# Fitting a nanobody to a Sulfolobaceae dehydrogenase

The target is a dehydrogenase from the archaeal family Sulfolobaceae, or possibly one domain of it. The binding site is a mostly helical surface near the end of the chain, mixing hydrophobic and polar side chains.

Target sequence: MAGQIDVVQIARLSERERESTMRSLFQQLLALNDDQKLSTLKGLVKEMGEKANDEEYINLCKTNMKLASTLSDDMLKVFLKIRLQASAELPKNIHDRDMNMINRALALVEPSIREKIQRNMPS

Starting nanobody (VHH): EVQLLESGGGLVQPGGSLRLSCAASGFTISTAFMSWVRQAPGKGPEWVSGISGRRGKKYYADSVQGRFTISRDNSKNTLYLQMNSLRAEDTAVYYCARAFIFPPGRPPSPSFANSRGQGTLVTVSS

Folding the sequences together gives this model.
């Protein structure tokens, strides 16, 4: 999945097209087991960190946050744990940028999306 | 518009104390992960302390653990840093910073925040 997906090209799409494309890919990701989810997310975050500019990165983060917010609280807790672990396992510079991009995207999403993500963060 | 306004810096002798304030506007500080970040002359920025929004859990860098206390007053929308037992190496410009999440298992990079103020200078010198 990660090696066959051009996430930077997806990030460049219009918001409507990006959301439609990512909805399909998000469902495929959710069907993977946790180890496969982790491996896939590491590849995607690495590619964004290496190739995307800030605007592209933030836009994809916002779309993914909107999609993730449609999960139940329980499913979102598991997903967020794996998503943050993927980031933490990458080189420091990529991880640090990822955290900055996530926090900048959280400032831009609807308050209900932000609140749901915050309450489901790993402790 | 989000604004963060730090105050309370100054010159203090080693072993002394200062209390920094950060007045926030444009958002409610209890909805954010608020942090103090410092930058010493000629060095990169360093995350110092943070407080989670909903639960108010407090976090400290090893370098300040036991000497600094983060707190907030939600009625004044103001973040504080009580700095005791100050040392020369605490000399820095101190910034108040806003984020929404704190990464588990790693001290956050100072760059993780989405907003910060202009800073207040603390000088610890004999």
């Amino acid at each position: 999945m990660a090696g066959q997906i051009d996430v930077v090209q997806i990030a460049r799409l219009s918001e409507r097209e990006r959301e439609s494309t990512m909805r399909s890919l998000f469902q495929q990701l959710l069907a993977l087991n946790d180890d496969q989810k982790l491996s896939t997310l590491k590849g995607l975050v690495k590619e964004m960190g290496e190739k995307a500019n800030d605007e592209e990165y933030i836009n994809l983060c916002k779309t993914n946050m909107k999609l993730a917010s449609t999960l139940s609280d329980d499913m979102l807790k598991v997903f967020l744990k794996i998503r943050l672990q993927a980031s933490a396992e990458l080189p420091k510079n990529i991880h640090d940028r990822d955290m900055n991009m996530i926090n900048r995207a959280l400032a831009l999403v609807e308050p209900s999306i932000r609140e749901k993500i915050q309450r489901n963060m790993p402790s | 518009e989000v604004q963060l306004l730090e105050s309370g810096g100054g010159l203090v002798q080693p072993g002394g104390s200062l209390r920094l304030s950060c007045a926030a506007s444009g958002f409610t500080i209890s909805t954010a992960f608020m942090s103090w970040v410092r930058q010493a002359p000629g060095k990169g920025p360093e995350w110092v302390s943070g407080i989670s929004g909903r639960r108010g859990k407090k976090y400290y860098a090893d370098s300040v653990q036991g000497r600094f206390t983060i707190s907030r007053d939600n009625s004044k929308n103001t973040l504080y840093l009580q700095m005791n037992s100050l040392r020369a190496e605490d000399t820095a410009v101190y910034y108040c910073a806003r984020a929404f999440i704190f990464p588990p298992g790693r001290p956050p990079s100072p760059s993780f925040a989405n907003s910060r103020g202009q800073g207040t200078l603390v000088t610890v010198s004999s």

All structures and binding effects described here are computed predictions, not laboratory measurements. Residues are numbered sequentially along each chain, without an antibody numbering scheme.

The starting binder meets the target mainly through CDR3, its third binding loop. Its Phe100 and Ile101 lie against target Leu106, while the loop's backbone hydrogen-bonds to target Asn100, Asn103 and Gln118. Each trial makes substitutions in the reference, meaning the best design so far, and is compared with it.

## CDR3 and the edge of CDR2

Problem 1. What happens when F112W enlarges an aromatic side chain late in CDR3?

Solution. The variant scores far above the start and becomes the reference. Binder Phe112 offers only a backbone hydrogen bond to target Asn103. Tryptophan keeps it, packs against target His95, Asp96 and Met99, and hydrogen-bonds to Asp96. A broad ring bearing an NH donor probably suits this partly polar patch. Elsewhere, binder Pro104 gains contact with target Ser123, and binder Ser109 eases away from target Asp96.

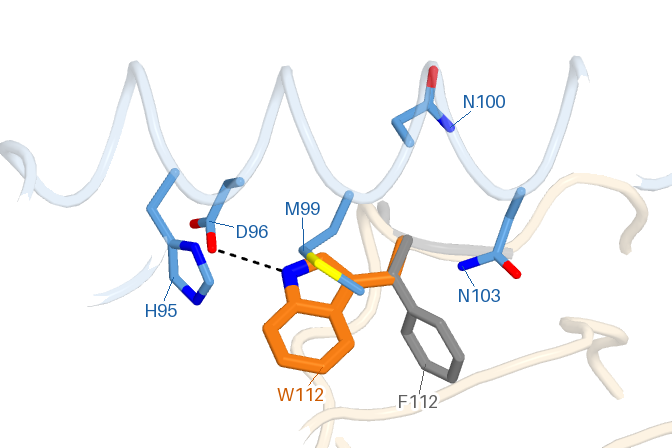
F112W beside target His95, Asp96 and Met99, with the old side chain gray, the new one orange and target residues blue. In every panel, a dashed line is a polar contact in that particular model; the description keeps to bonds found in a majority of the models.

Problem 2. How does K57R/W112F fare, exchanging a basic CDR2 residue and restoring phenylalanine in CDR3?

Solution. It scores below the reference, so Trp112 stays. Neither lysine nor arginine at binder position 57 holds a target contact. Phenylalanine still reaches target Met99 but gives up His95 and Asp96. Given the first trial, the smaller ring is the likely cause.

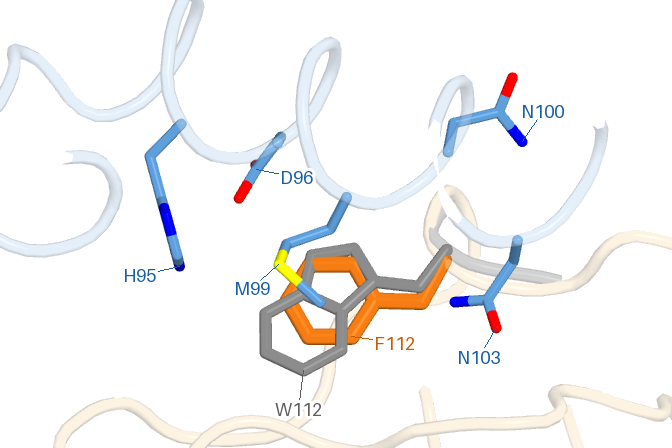
W112F with target His95, Asp96, Met99 and Asn103.

Problem 3. F100Y adds a hydroxyl to a ring early in CDR3. What follows?

Solution. The substitution is computed to be unfavorable. Both rings rest on target Leu106, Ala107 and Arg114, and the backbone bonds to target Asn103 and Gln118 persist. The contacts do not explain the drop, though partly burying a hydroxyl may carry a cost.

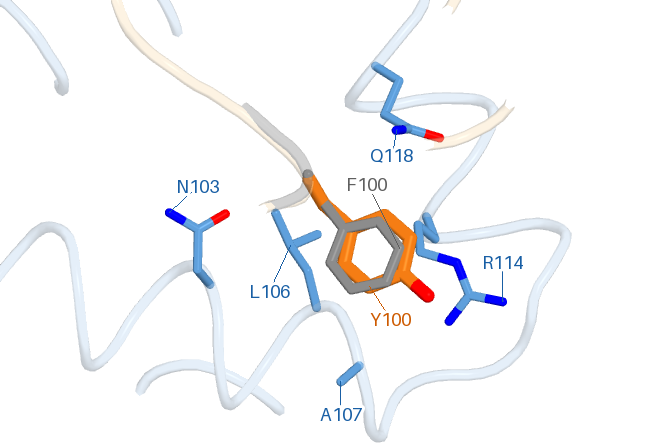
F100Y among target Leu106, Ala107 and Arg114.

Problem 4. What comes of removing a positive charge from CDR2 with K58T?

Solution. The variant scores level with the reference, which keeps Lys58. Neither residue steadily touches the target, consistent with a position outside the interface.

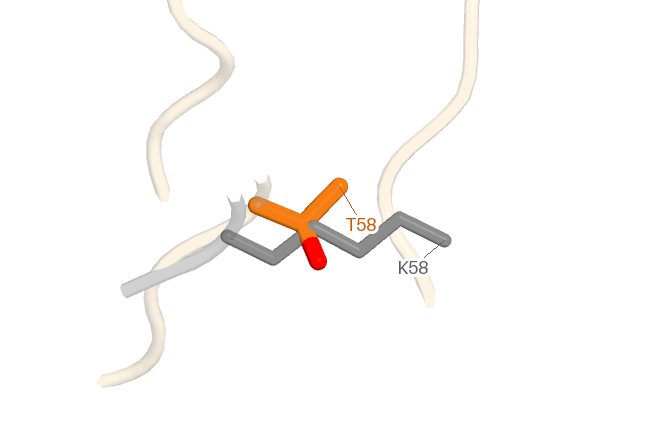
K58T, with no target residue near enough to draw.

## Along the CDR3 loop

Problem 5. How does CDR3 respond to I101P/S109T?

Solution. The pair scores far below the reference and is dropped. Binder Ile101 ordinarily nestles among target Met99, Ile102, Leu106 and Met121, with a backbone bond to Asn103, while binder Ser109 only grazes target Lys92 and Asp96. The variant cannot be placed reliably on the target. Proline restricts the backbone and lacks an amide hydrogen, making it a plausible culprit, but the trial does not separate the two substitutions.

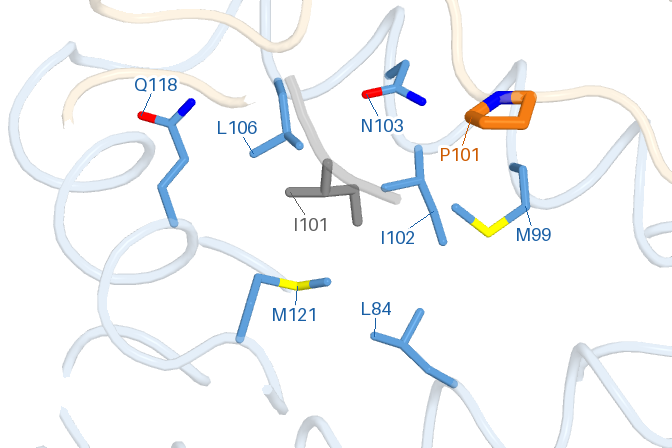
I101P laid onto the reference pose, near target Met99, Ile102, Leu106 and Met121.

Problem 6. P103V/S109D replaces a proline and adds an acid in CDR3. Where does it rank?

Solution. It comes out about even, and the reference stands. The new aspartate forms a salt bridge with target Lys92 but also presses against the like-charged target Asp96. Valine loses the proline's packing on target Met99 and merely brushes target Leu84, while binder Ile101 loses target Leu106. Gains and losses may cancel.

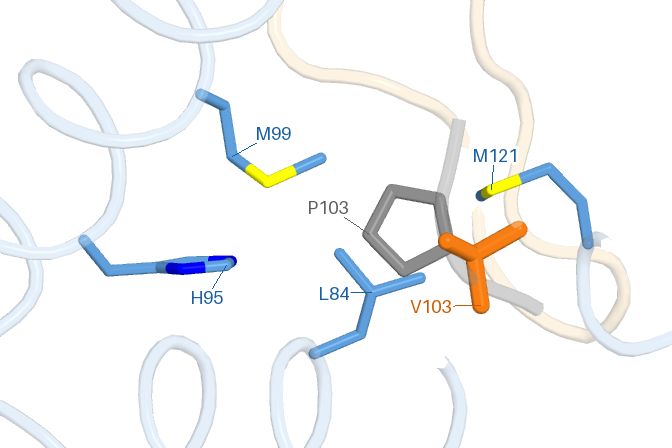
P103V with target Leu84, His95, Met99 and Met121.

Problem 7. What if F100S puts a small polar residue early in CDR3?

Solution. This is computed to be strongly unfavorable, and no dependable pose emerges. Serine is presumably too small and polar to cover target Leu106, Ala107 and Arg114 as the phenyl ring does.

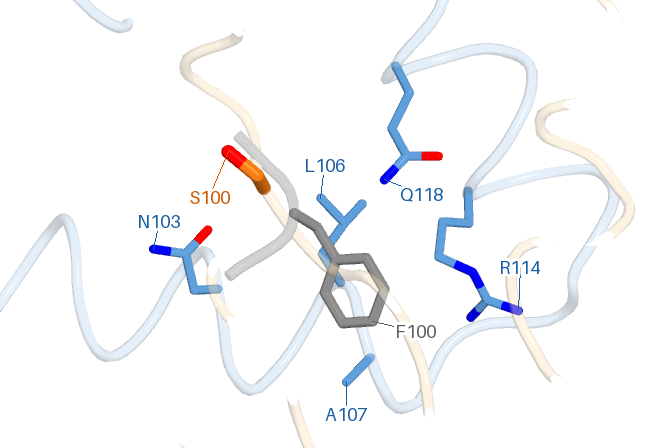
F100S beside target Leu106, Ala107 and Arg114.

Problem 8. R106V trades a long, charged side chain in mid-CDR3 for a short, branched one. What is the effect?

Solution. The variant scores far below the reference. Binder Arg106 only skims target Ala88 and His95, yet with valine the binder's placement becomes uncertain. Such light contacts do not account for the loss, and arginine may instead help maintain the loop's shape.

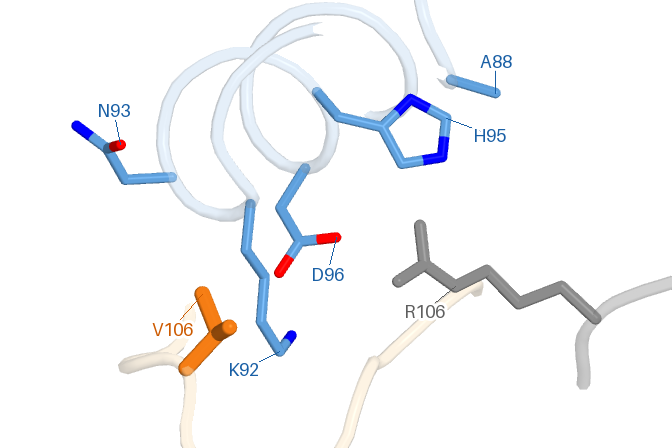
R106V laid onto the reference pose, near target Ala88, Lys92 and His95.

Problem 9. How does threonine compare with tryptophan late in CDR3, in W112T?

Solution. Threonine scores below the reference. The backbone bond to target Asn103 survives, but the packing on target His95, Asp96 and Met99 disappears, along with the hydrogen bond to Asp96. Binder Pro103 picks up target His95, and binder Pro104 moves from target Ser123 to Leu84, apparently without making up for the ring.

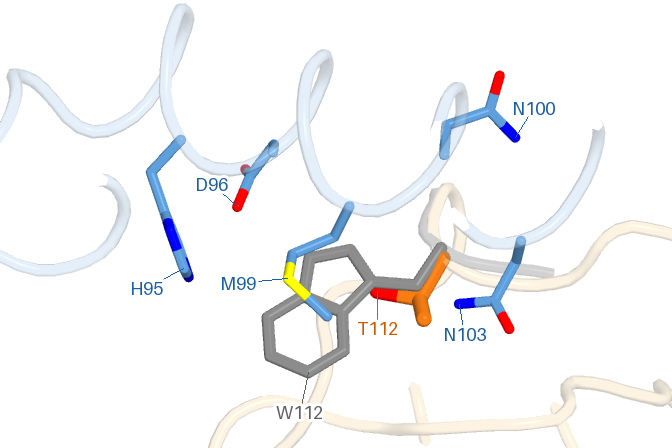
W112T with target His95, Asp96, Met99 and Asn103.

## CDR1 and the start of CDR3

Problem 10. T31S removes a methyl group in CDR1. What does that do?

Solution. The effect is computed to be about neutral, and Thr31 stays in the binder. Either residue hydrogen-bonds to target Gln118 through its backbone, which probably explains why the methyl matters little.

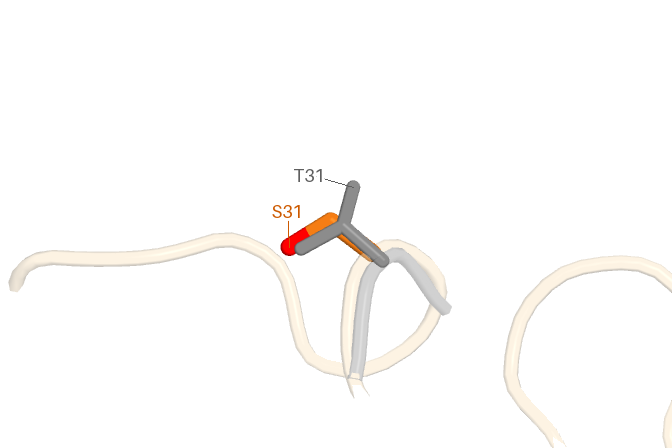
T31S, with no target residue within drawing range.

Problem 11. What results from F100I, which swaps an aromatic CDR3 side chain for an aliphatic one?

Solution. It scores far below the reference, with no trustworthy pose. Hydrophobicity alone seems insufficient for the surface formed by target Leu106, Ala107 and Arg114. Since tyrosine costs less than serine or isoleucine, the position appears to need a flat ring, preferably without a hydroxyl.

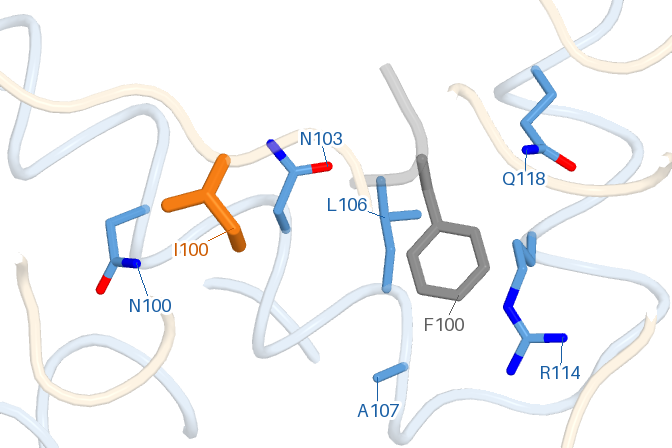
F100I laid onto the reference pose, near target Leu106, Ala107 and Arg114.

Problem 12. I101V shortens the next CDR3 side chain by one carbon. How does it score?

Solution. It falls below the reference. Valine retains target Leu106 and Met121 and the backbone bond to Asn103, but no longer reaches target Met99 or Ile102. Binder Arg106 gains a hydrogen bond to the backbone of target Leu90, which seemingly cannot offset the poorer filling of this hydrophobic patch.

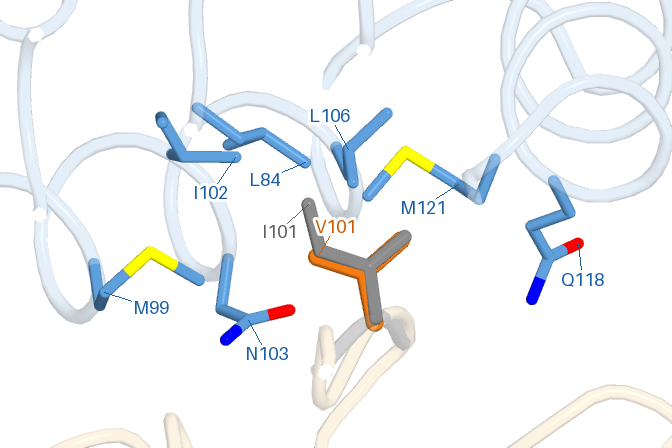
I101V among target Met99, Ile102, Leu106 and Met121.

Problem 13. What happens when R98M removes a charge at the base of CDR3?

Solution. The computed effect is strongly unfavorable. Binder Arg98 makes only glancing contact with target Ala107, and methionine has no lasting contact. Binder Trp112 also loses its packing on target His95. Direct contacts explain little here, so the arginine may support the loop from within.

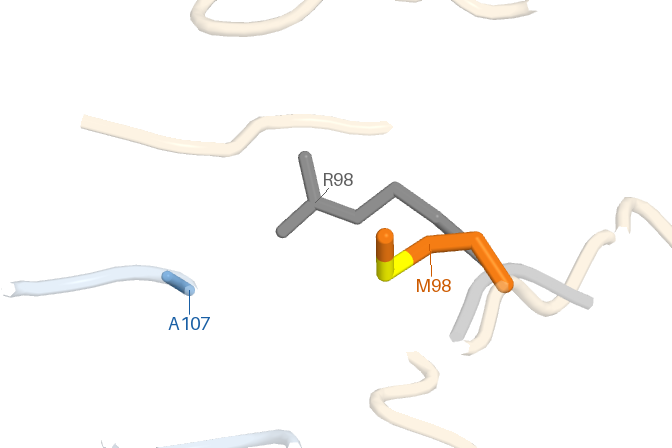
R98M beside target Ala107.

## CDR2 and the flanks of CDR3

Problem 14. Where does K58T/S111A, spanning CDR2 and CDR3, leave the design?

Solution. It roughly ties the reference, and neither substitution is kept. Binder position 58 again has no steady target partner. Alanine preserves the serine's backbone bond to target Asn100 and adds packing on target Asp96, with no evident net benefit.

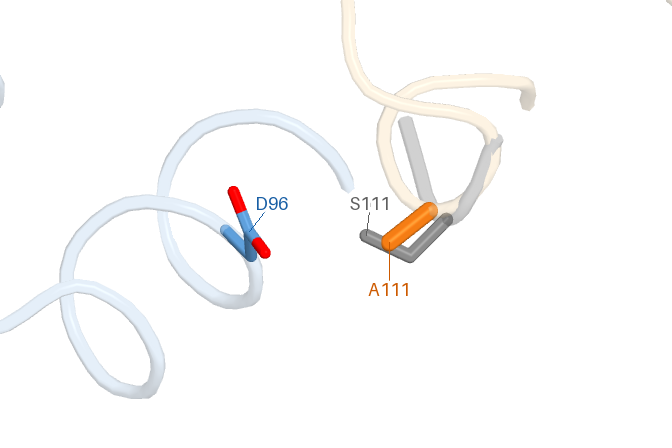
S111A beside target Asp96.

Problem 15. G53A/N114D adds a methyl in CDR2 and an acid near the end of CDR3. What is the result?

Solution. The pair scores above the reference and replaces it. Binder Ala53 lightly touches target Gln118, where glycine has no steady contact, and neighboring binder Arg54 gains a hydrogen bond to that glutamine. Binder Asp114 loses the asparagine's hydrogen bond to the backbone of target Asn103 but still packs against target Asn103 and Arg104. Its negative charge may complement that arginine, although neither substitution can be credited alone.

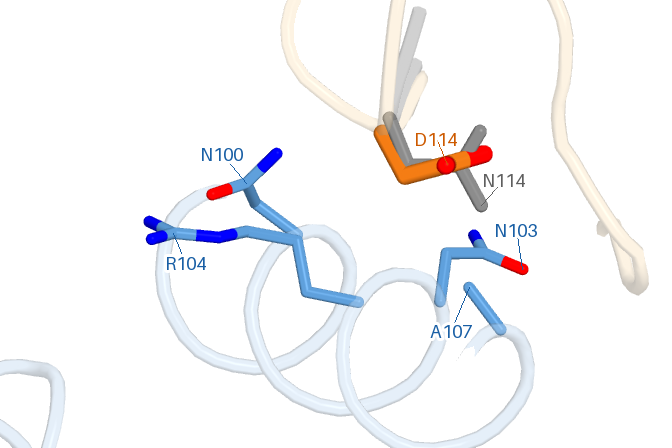
N114D with target Asn100, Asn103, Arg104 and Ala107.

Problem 16. R98I/S109R removes one CDR3 arginine and introduces another. How does it compare?

Solution. It scores far below the new reference. The faint contacts of binder Arg98 with target Ala107 and binder Ser109 with target Asp96 vanish, and the pose shifts. Binder Thr31 and Arg54 lose their hydrogen bonds to target Gln118, and binder Ile101 loses target Met99. This fits the supporting role inferred from R98M, though S109R may contribute.

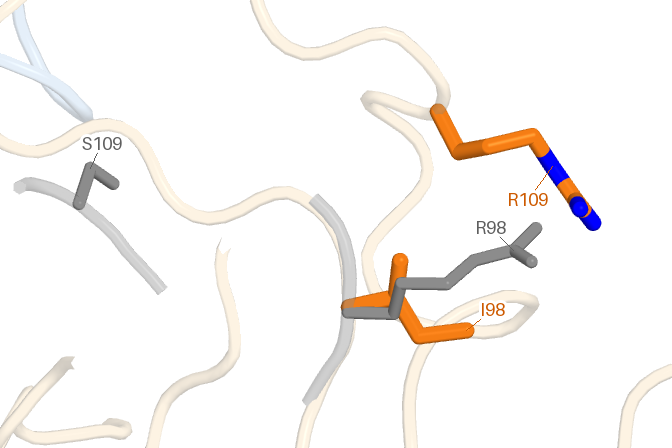
R98I/S109R, with the earlier binder laid onto the new pose and no target residue close enough to draw.

Problem 17. What does a long, positive side chain do in CDR2, with A53K?

Solution. It is computed to be unfavorable, so Ala53 stays. Lysine packs against target Gln118 more fully than alanine, and binder Phe100 also gains contact there. However, binder Arg54 loses both its hydrogen bond to target Gln118 and its packing on target Glu115. Lysine may crowd or repel its neighbor.

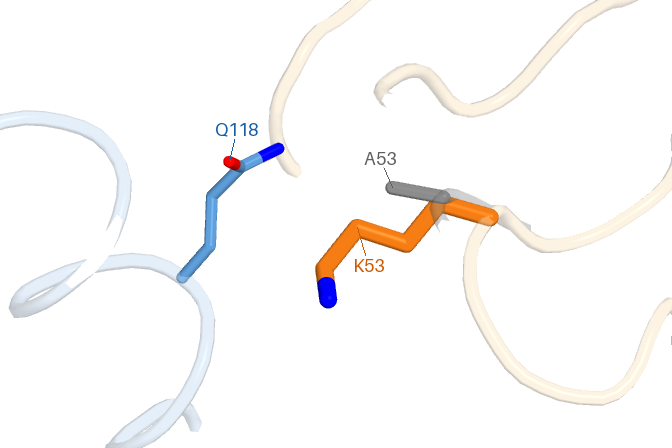
A53K beside target Gln118.

## The whole interface

The best design carries G53A/F112W/N114D. It scores far above the start, and its interface is predicted with confidence.

Final nanobody: EVQLLESGGGLVQPGGSLRLSCAASGFTISTAFMSWVRQAPGKGPEWVSGISARRGKKYYADSVQGRFTISRDNSKNTLYLQMNSLRAEDTAVYYCARAFIFPPGRPPSPSWADSRGQGTLVTVSS

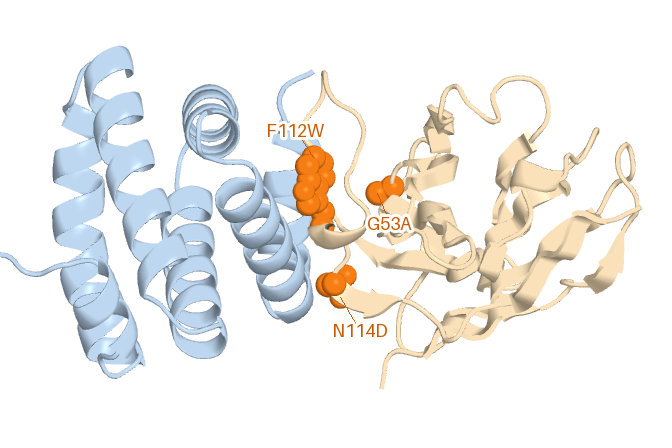
The final complex, with the target pale blue, the binder pale orange and side chains that differ from the start as orange spheres.

Against this target, the predictions favor an interface carried by three CDR3 side chains. Binder position 100 needs a plain aromatic ring over target Leu106, Ala107 and Arg114. Position 101 prefers isoleucine, long enough to reach target Met99 and Ile102. Position 112 does best with tryptophan, which covers target His95 and Met99 and hydrogen-bonds to Asp96. Around them, the binder's backbone bonds to target Asn100, Asn103 and Gln118.

The predictions also favor keeping binder Arg98 and Arg106 despite their sparse contacts, and pairing Ala53 with Asp114 while leaving Arg54 free to reach target Glu115 and Gln118. Binder positions 31, 58 and 111 tolerate the modest substitutions tried. For predicted binding, the changes to avoid are shrinking the three main side chains, adding a hydroxyl to Phe100, placing lysine at position 53, and replacing Arg98 or Arg106 with a hydrophobic residue.